An aspartate sits beside a row of hydrophobic side chains on the helices of FliE, a flagellar hook-basal body protein from Sulfurihydrogenibium. That mixed surface was the target for a nanobody, whose sequence was edited round by round. The structures and outcomes described here are computed predictions, and none was checked by experiment.

Target sequence: MKVEGLNTLPLKIDQETQINSQEKQSFADILKNFIQDVNNDLLTAKQVGQDLAVGKVENIQEAMYLIEKADISFKLLTEIRNKALEAYQEIMRMQV

Starting nanobody: EVQLVESGGGLVQAGGSLRLSCVASGIDVSVSLMAWYRQPPGNERDWVATILMRHTGYADSVKGRFTVSRDNAKNTLYLQMNSLEPEDTATYYCWDFLRNIWGQGTLVTVSS

Backbone model:
């Protein structure tokens, strides 16, 4: 409504689009960086797990911490993904 | 039951500072995607800042002046507001993405 039906001026539409893009871009950047952290945590946990299997770990407490960190980070990412998918499906149902 | 309660709002002179608090119940702020929004009088709610783990993002209008943070031991989200301007006058809300829950808001008034 605000953009399509009431505004023919390109400048106002650009301003509203720019504000929405700013919020969207910041959110996307935060998620992208968090996904990179999760990926690094998972790769670290995989390497630490392989090292444990062959007895190459010197600090077992740190190894278990890194494995737990990866599990926590991945679980949070999964919850965010599920909530975002739920919201997307609700929007598509309303539009279609 | 999930609840968010903001506090710390008030009247402050331009150039001043204020720290808002959002105490959470029923969720763990350390593993939540949370944000601050504000609603200026007579206007729509605007995004201010977002936090997810160690990552933060800010609206351009507050970048460099506002800092979002949290205290996991107190399960509390903070918004540190510095160099306040009259345009920062608004009711400030904290928000949790996963549960889509808002607090009641806390009013900040910045006078010149």
């Amino acid at each position: 409504m605000k953009v399509e039906g009431l505004n023919t001026l390109p400048l106002k539409i650009d301003q509203e689009t720019q504000i929405n893009s700013q919020e969207k871009q910041s959110f996307a950047d935060i998620l992208k960086n968090f996904i990179q952290d999760v990926n690094n945590d998972l790769l670290t946990a995989k390497q630490v797990g392989q090292d444990l299997a062959v007895g190459k770990v010197e600090n077992i407490q740190e190894a278990m911490y890194l494995i737990e960190k990866a599990d926590i980070s991945f679980k949070l990412l999964t919850e965010i993904r599920n909530k975002a998918l739920e919201a997307y499906q609700e929007i598509m149902r309303m539009q279609v | 039951e999930v609840q968010l309660v903001e506090s710390g709002g008030g009247l402050v002179q331009a150039g001043g500072s204020l720290r808002l608090s959002c105490v959470a119940s029923g969720i763990d702020v350390s593993v939540s995607l949370m944000a601050w929004y504000r609603q200026p009088p007579g206007n729509e709610r605007d995004w201010v800042a977002t936090i997810l783990m160690r990552h933060t993002g800010y609206a351009d209008s507050v970048k460099g002046r506002f800092t979002v943070s949290r205290d996991n031991a107190k399960n509390t989200l903070y918004l540190q507001m510095n160099s306040l301007e009259p345009e920062d006058t608004a009711t400030y809300y904290c928000w949790d993405f996963l549960r889509n829950i808002w607090g009641q808001g806390t009013l900040v008034t910045v006078s010149s």

Residues are numbered sequentially along each chain, not by an antibody scheme. At the start, the binder's CDR2 loop supplied Arg54 and His55 to meet that aspartate, Asp37, while its Thr50, Leu52 and Met53 covered the target's Ile30, Phe34, Leu76 and Ile80. Binder Leu33 in CDR1 rested on target Phe27, and CDR3 lay along the target's Glu79, Ile80 and Lys83. The framework reached target Glu23 and Ser26. Every edit below was made in the binder, on the best design so far.

## Round 1: Gly57Arg and Tyr58Ser

With Gly57Arg and Tyr58Ser, the modelled interaction became much weaker. Both CDR2 residues had only grazed the target's Ser26, with Gly57 also near its Ile30, yet the variant could not be placed reliably. Glycine may allow a backbone shape or close approach that arginine cannot, though the loss of tyrosine could also be responsible. The starting design was retained.

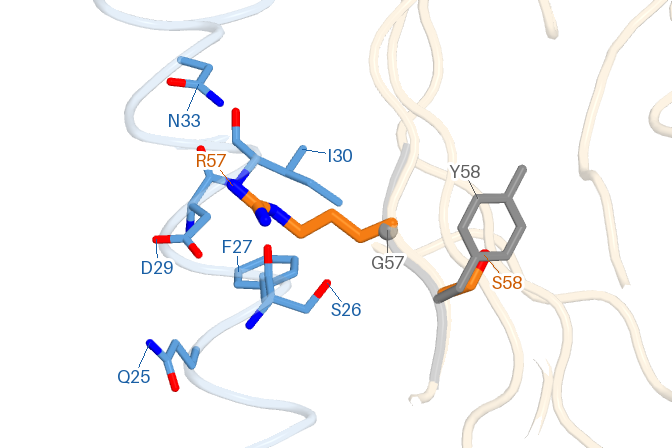
Gly57Arg and Tyr58Ser, laid onto the earlier design's pose near target Ser26 and Ile30, with old side chains gray, new ones orange and target residues blue. In every panel, a dashed line is a polar contact in that particular model; only those that persist from model to model count as bonds in the text.

## Round 2: Phe97Tyr

Phe97Tyr strengthened the modelled interaction and was carried forward. In CDR3, the new ring lay against the target's Ile80 and Lys83 just as the old one had. Tyrosine preserves the aromatic surface and adds a hydroxyl, which may suit a spot where hydrophobic and polar groups meet. The unchanged contacts did not themselves explain the gain.

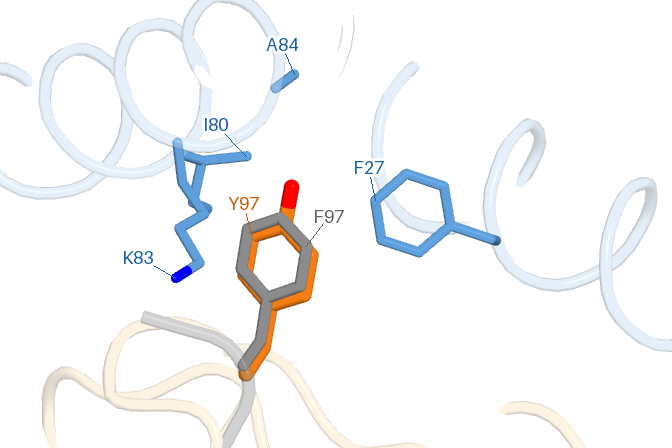
Phe97Tyr beside target Phe27, Ile80, Lys83 and Ala84.

## Round 3: Ser32Trp and His55Arg

Ser32Trp with His55Arg left the modelled interaction far weaker, and both were dropped. In CDR1, Trp32 packed against target Ile72, where serine had just brushed Leu76. Arg55 turned histidine's hydrogen bond with target Asp37 into a salt bridge, but lost the packing on Phe34. Binder Tyr97 also left target Ile80, although binder Leu33 gained contact there. The new contacts looked attractive, but either larger side chain may have disturbed the overall fit.

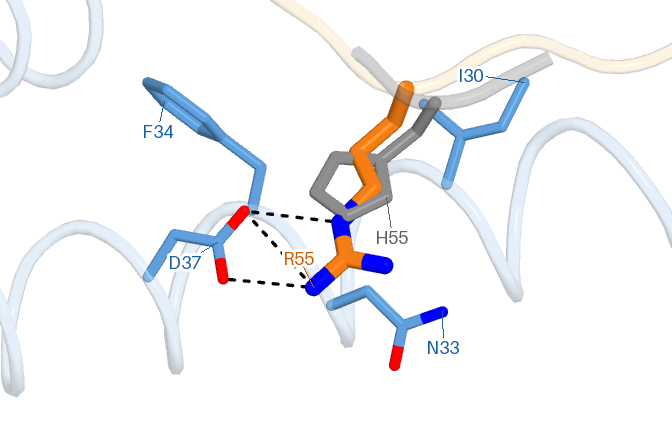
His55Arg with target Ile30, Asn33, Phe34 and Asp37.

## Round 4: Tyr97Met

The modelled interaction weakened with Tyr97Met, so tyrosine stayed. Methionine made no lasting contact, whereas the ring had covered the target's Ile80 and Lys83. Binder Leu98 picked up contacts with Lys83, and binder Arg99 formed a salt bridge with target Glu79, without making up the difference. Since phenylalanine had also packed here, the position seemed to favor a rigid ring over a flexible chain.

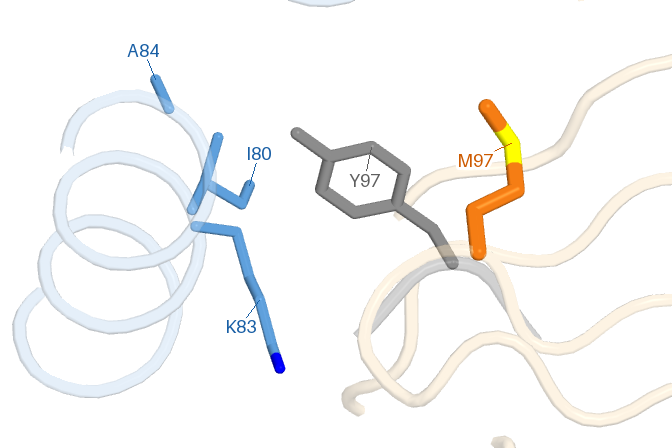
Tyr97Met near target Ile80, Lys83 and Ala84.

## Round 5: Ala59Gly and Leu98Val

Ala59Gly and Leu98Val together gave a weaker modelled interaction and were set aside. Val98 kept leucine's contacts with the target's Glu79 and Ile80, while Gly59 lost alanine's light touch on target Gln22. The framework also loosened: binder Tyr37 lost its hydrogen bond to target Glu23, and binder Trp47 and Asp60 lost contacts with Gln22. A more flexible backbone at 59 could explain this, but the shorter side chain at 98 may have contributed.

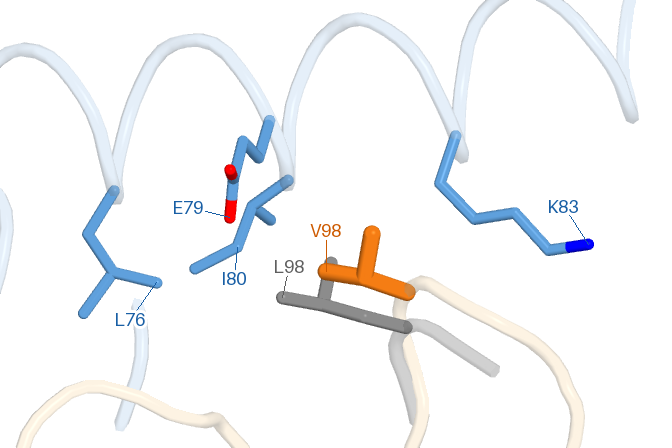
Leu98Val with target Leu76, Glu79, Ile80 and Lys83.

## Round 6: His55Glu

His55Glu made the modelled interaction weaker and was not kept. Histidine had hydrogen-bonded to target Asp37 while packing on Ile30, Asn33 and Phe34. Glutamate lost the bond and the Ile30 contact, and brought its negative charge close to Asp37, making repulsion a likely cause. Next door, binder Arg54 gained a salt bridge to target Asp41 but also approached the like-charged target Lys69.

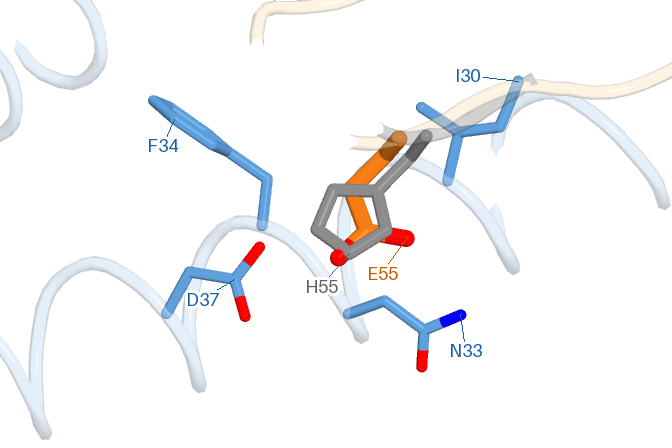
His55Glu beside target Ile30, Asn33, Phe34 and Asp37.

## Round 7: Val31His and Met53Arg

Val31His and Met53Arg produced a stronger modelled interaction, and the pair entered the best design so far. His31 in CDR1 settled against target Ile72, which valine had hardly reached. Arg53 preserved methionine's packing on the target's Phe34 and Leu76 and added a hydrogen bond to its Ser73. Arginine's hydrocarbon stem can cover a hydrophobic patch while its tip finds a polar partner. Either edit, or both, could account for the gain.

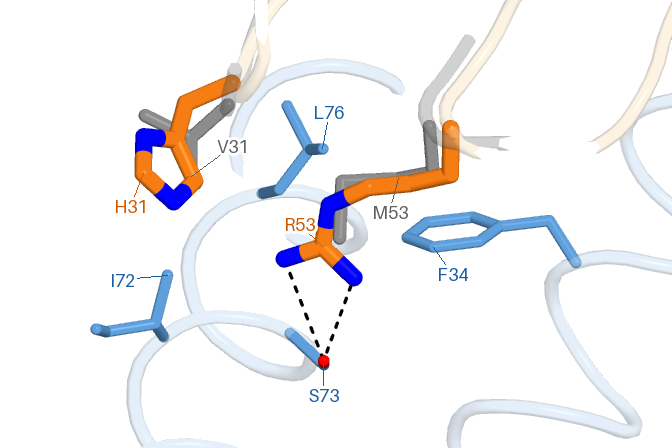
Met53Arg and Val31His with target Phe34, Ile72, Ser73 and Leu76.

## Round 8: Leu33Phe and Gly57Glu

After Leu33Phe and Gly57Glu, the modelled interaction was weaker, and neither edit survived. Phe33 extended leucine's contact with target Phe27 to Ile30 and Ile80. Meanwhile, binder Tyr97 lost both its packing on Ile80 and a hydrogen bond it had by then been making to the backbone of target Ala84, suggesting that the rings competed for space. Glu57 packed on the target's Ser26 and Ile30 but sat near its Asp29, a possible source of repulsion.

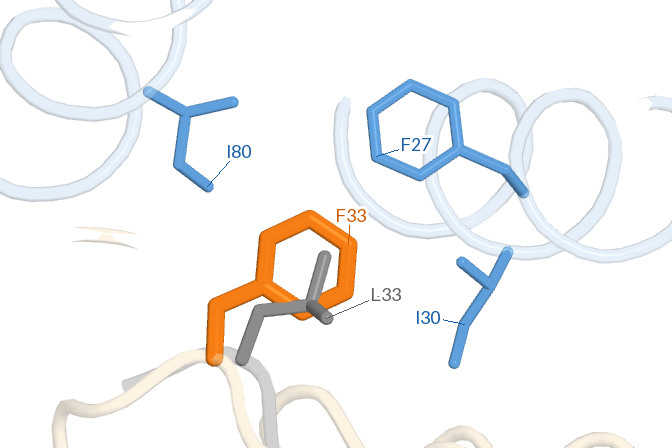
Leu33Phe among target Phe27, Ile30 and Ile80.

## Round 9: Leu98Trp and Asn100Ser

The CDR3 edits Leu98Trp and Asn100Ser sharply weakened the modelled interaction and were discarded. Leucine had packed on the target's Glu79 and Ile80, while asparagine only skimmed its Lys83. The variant had no dependable binding pose. Tryptophan may have been too bulky, although a role for Asn100 in shaping the loop could not be excluded.

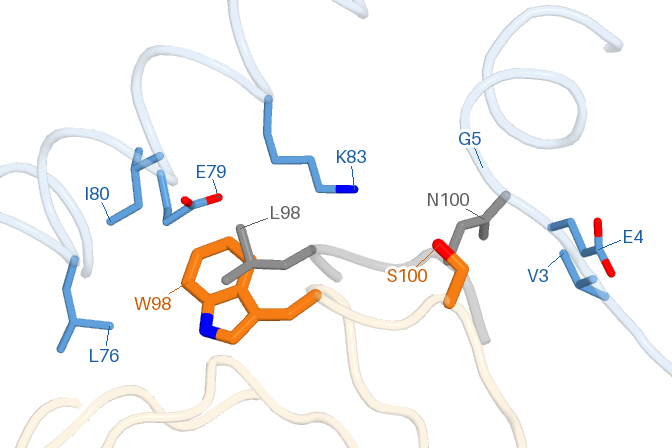
Leu98Trp and Asn100Ser, shown with target Leu76, Glu79, Ile80 and Lys83.

## Round 10: Thr50Tyr and His55Thr

Thr50Tyr combined with His55Thr made the modelled interaction much weaker, so the best design so far was unchanged. Both original residues had packed on target Ile30, and no convincing pose remained. Tyrosine could have crowded that surface, while threonine at 55 may have been too short to reach the target's Phe34 and Asp37 as histidine did.

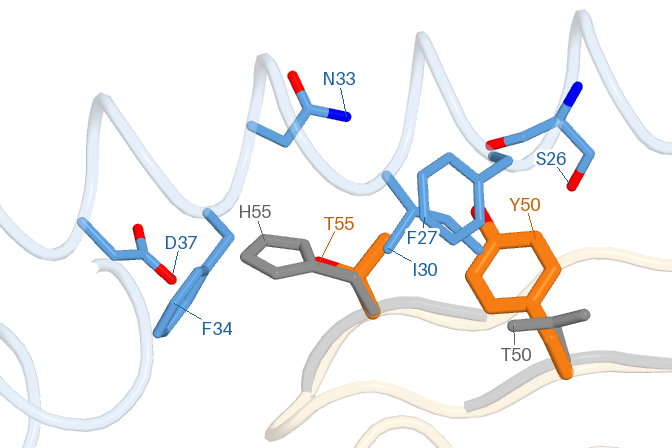
His55Thr and Thr50Tyr, overlaid on the earlier pose near target Ile30, Phe34 and Asp37.

## Round 11: Leu33Ser and Tyr97Phe

Leu33Ser and Tyr97Phe were followed by a steep drop in the strength of the modelled interaction, and were abandoned. The variant's placement was uncertain. Serine removed hydrophobic surface facing target Phe27, and phenylalanine lacked the hydroxyl that could bond to the backbone of target Ala84. Phe97 had been compatible with a pose in the starting design, which cast suspicion on Ser33 or on the combination.

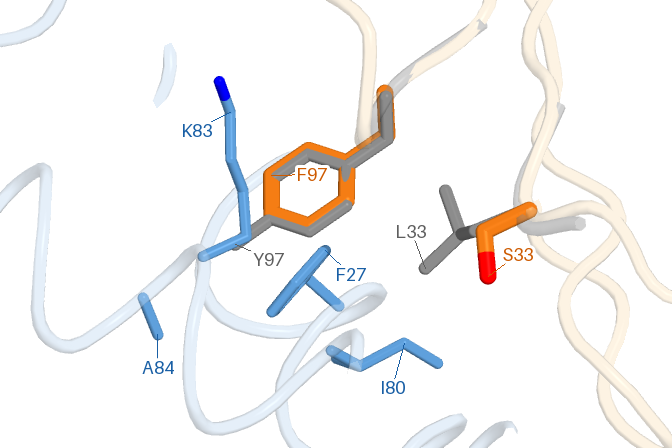
Tyr97Phe and Leu33Ser, placed on the earlier pose beside target Phe27, Ile80 and Ala84.

## Round 12: Tyr58Pro

With Tyr58Pro, the modelled interaction got weaker, and tyrosine was retained. It had only brushed target Ser26, and proline made no persistent contact. So small a change in contacts explained little. Proline restricts the backbone and removes its amide hydrogen, so the cost may have arisen within the nanobody.

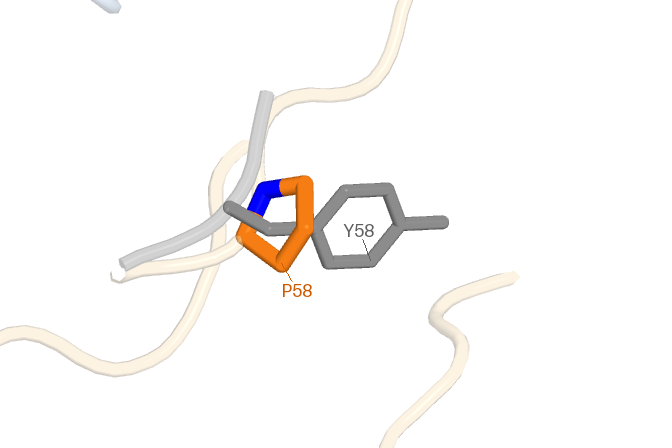
Tyr58Pro, with no target residue near enough to be drawn.

## Round 13: Arg53His and Thr56Ser

Arg53His and Thr56Ser weakened the modelled interaction and went no further. His53 still covered the target's Phe34 and Leu76 but lacked the hydrogen bond to its Ser73. Ser56 grazed target Ile30 much as threonine had. The missing bond was the visible difference, consistent with a need for arginine's reach, though the edits were not separated.

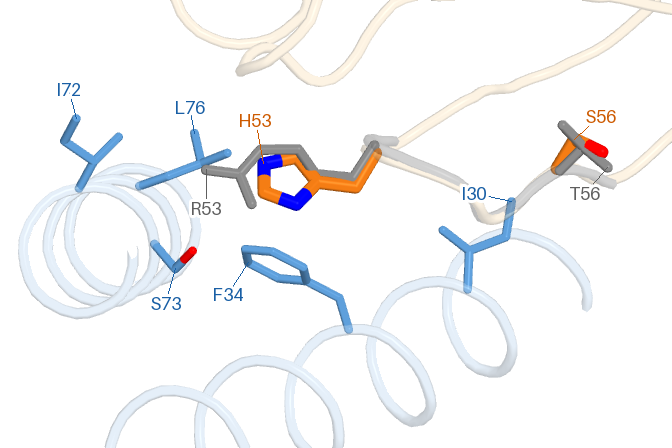
Arg53His and Thr56Ser with target Ile30, Phe34, Ser73 and Leu76.

## Round 14: Leu33Val and Ala59Leu

The modelled interaction grew stronger with Leu33Val and Ala59Leu, and both were carried forward. Val33 kept the contact with target Phe27 and added Ile80, despite being smaller than leucine. Leu59 packed on target Ile19, where alanine had merely approached Gln22. Binder Asp46 also met Ile19, while binder Asp60 lost a hydrogen bond to Gln22. A neater central fit and more hydrophobic contact at the edge were both plausible contributors.

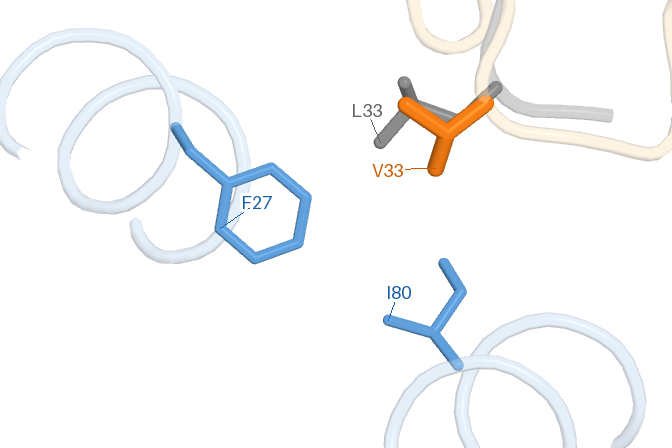
Leu33Val beside target Phe27 and Ile80.

## Round 15: Arg53Asn and His55Arg

Arg53Asn paired with His55Arg gave a far weaker modelled interaction, and the pair was rejected. No reliable pose was found. Asparagine offered less reach toward target Ser73 and less hydrophobic surface for Phe34 and Leu76. Arginine at 55 had now appeared in two poor variants, suggesting that charge could not replace histidine's shape, although it was never tried alone.

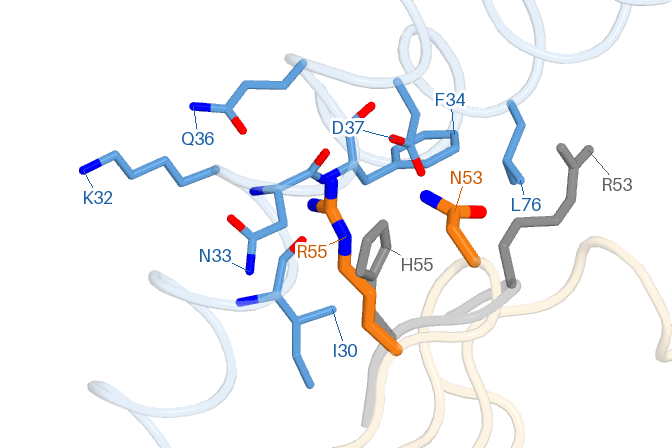
His55Arg and Arg53Asn, superimposed on the earlier pose near target Phe34, Asp37 and Leu76.

## Round 16: Val33Phe

Val33Phe yielded a weaker modelled interaction, so valine remained. Both side chains packed on the target's Phe27 and Ile80, and the contacts offered no explanation. Together with round 8, this isolated edit suggested that phenylalanine was too large for the position.

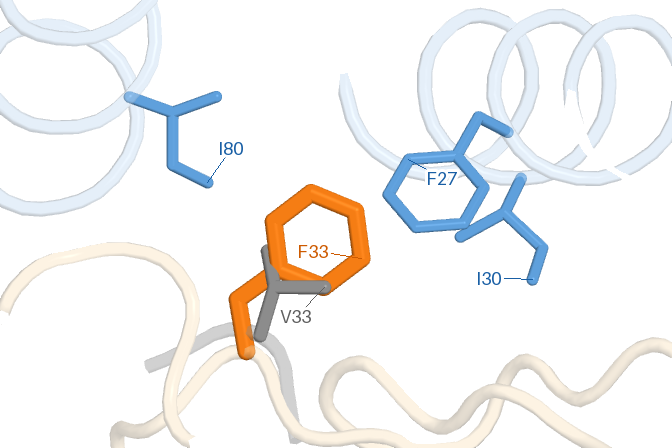
Val33Phe with target Phe27, Ile30 and Ile80.

## Round 17: His55Glu and Gly57Pro

His55Glu and Gly57Pro greatly weakened the modelled interaction and were left out. The variant lacked a trustworthy pose. Glutamate, already unfavorable alone, again replaced the hydrogen-bond partner of target Asp37 with a like charge. Proline may have added strain where glycine had let CDR2 pass close to the target's Ser26 and Ile30.

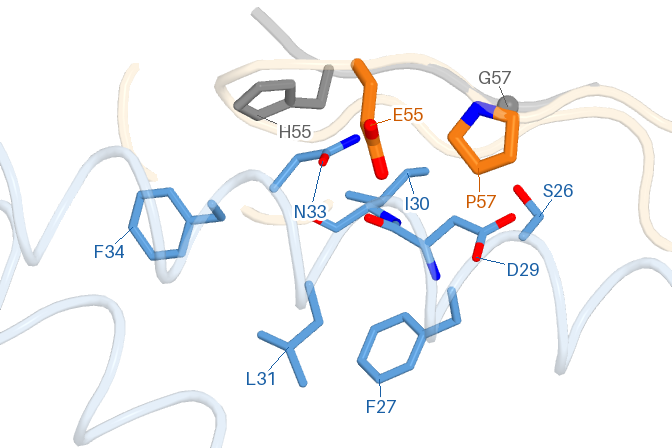
His55Glu and Gly57Pro, laid onto the earlier pose near target Ser26, Ile30 and Phe34.

## The overall best design

The best design was that of round 14, carrying Val31His, Leu33Val, Met53Arg, Ala59Leu and Phe97Tyr. Its modelled interaction was much stronger than that of the starting nanobody, and its interface was confidently predicted. In this complex, binder His31 also packed on target Leu76 and hydrogen-bonded to Glu79.

Final nanobody: EVQLVESGGGLVQAGGSLRLSCVASGIDVSHSVMAWYRQPPGNERDWVATILRRHTGYLDSVKGRFTVSRDNAKNTLYLQMNSLEPEDTATYYCWDYLRNIWGQGTLVTVSS

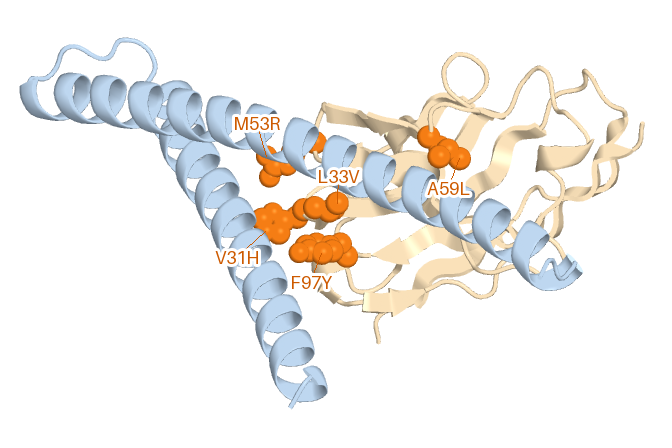
The whole final complex, with the target pale blue, the binder pale orange and side chains that differ from the start shown as orange spheres.

## What this target wants from a binder

The predictions favor closely fitted cover for the target's Phe27, Ile30, Phe34, Leu76 and Ile80. On the binder, that means a compact hydrophobic residue such as valine at 33, Thr50 and Leu52 over Ile30, leucine at 98, and a ring at 97, preferably tyrosine, which can also bond to the backbone of target Ala84.

Around this core, they favor side chains that combine packing with a polar bond: binder His55 for target Asp37, supported by Arg54's salt bridge, Arg53 for target Ser73, and His31 for target Glu79. At the edge, binder Leu59 covers target Ile19, and the framework's Tyr37, Trp47 and Asp60 hold the stretch around target Gln22 and Glu23.

The predictions argue against an acid at binder position 55, phenylalanine at 33, methionine at 97 and proline at 58. Less certainly, because those edits came in pairs, they discourage serine at 33, arginine or threonine at 55, bulky rings at 32, 50 or 98, shorter side chains at 53, and replacing Gly57. Throughout, they favor preserving the fit of neighboring residues over adding a contact at its expense.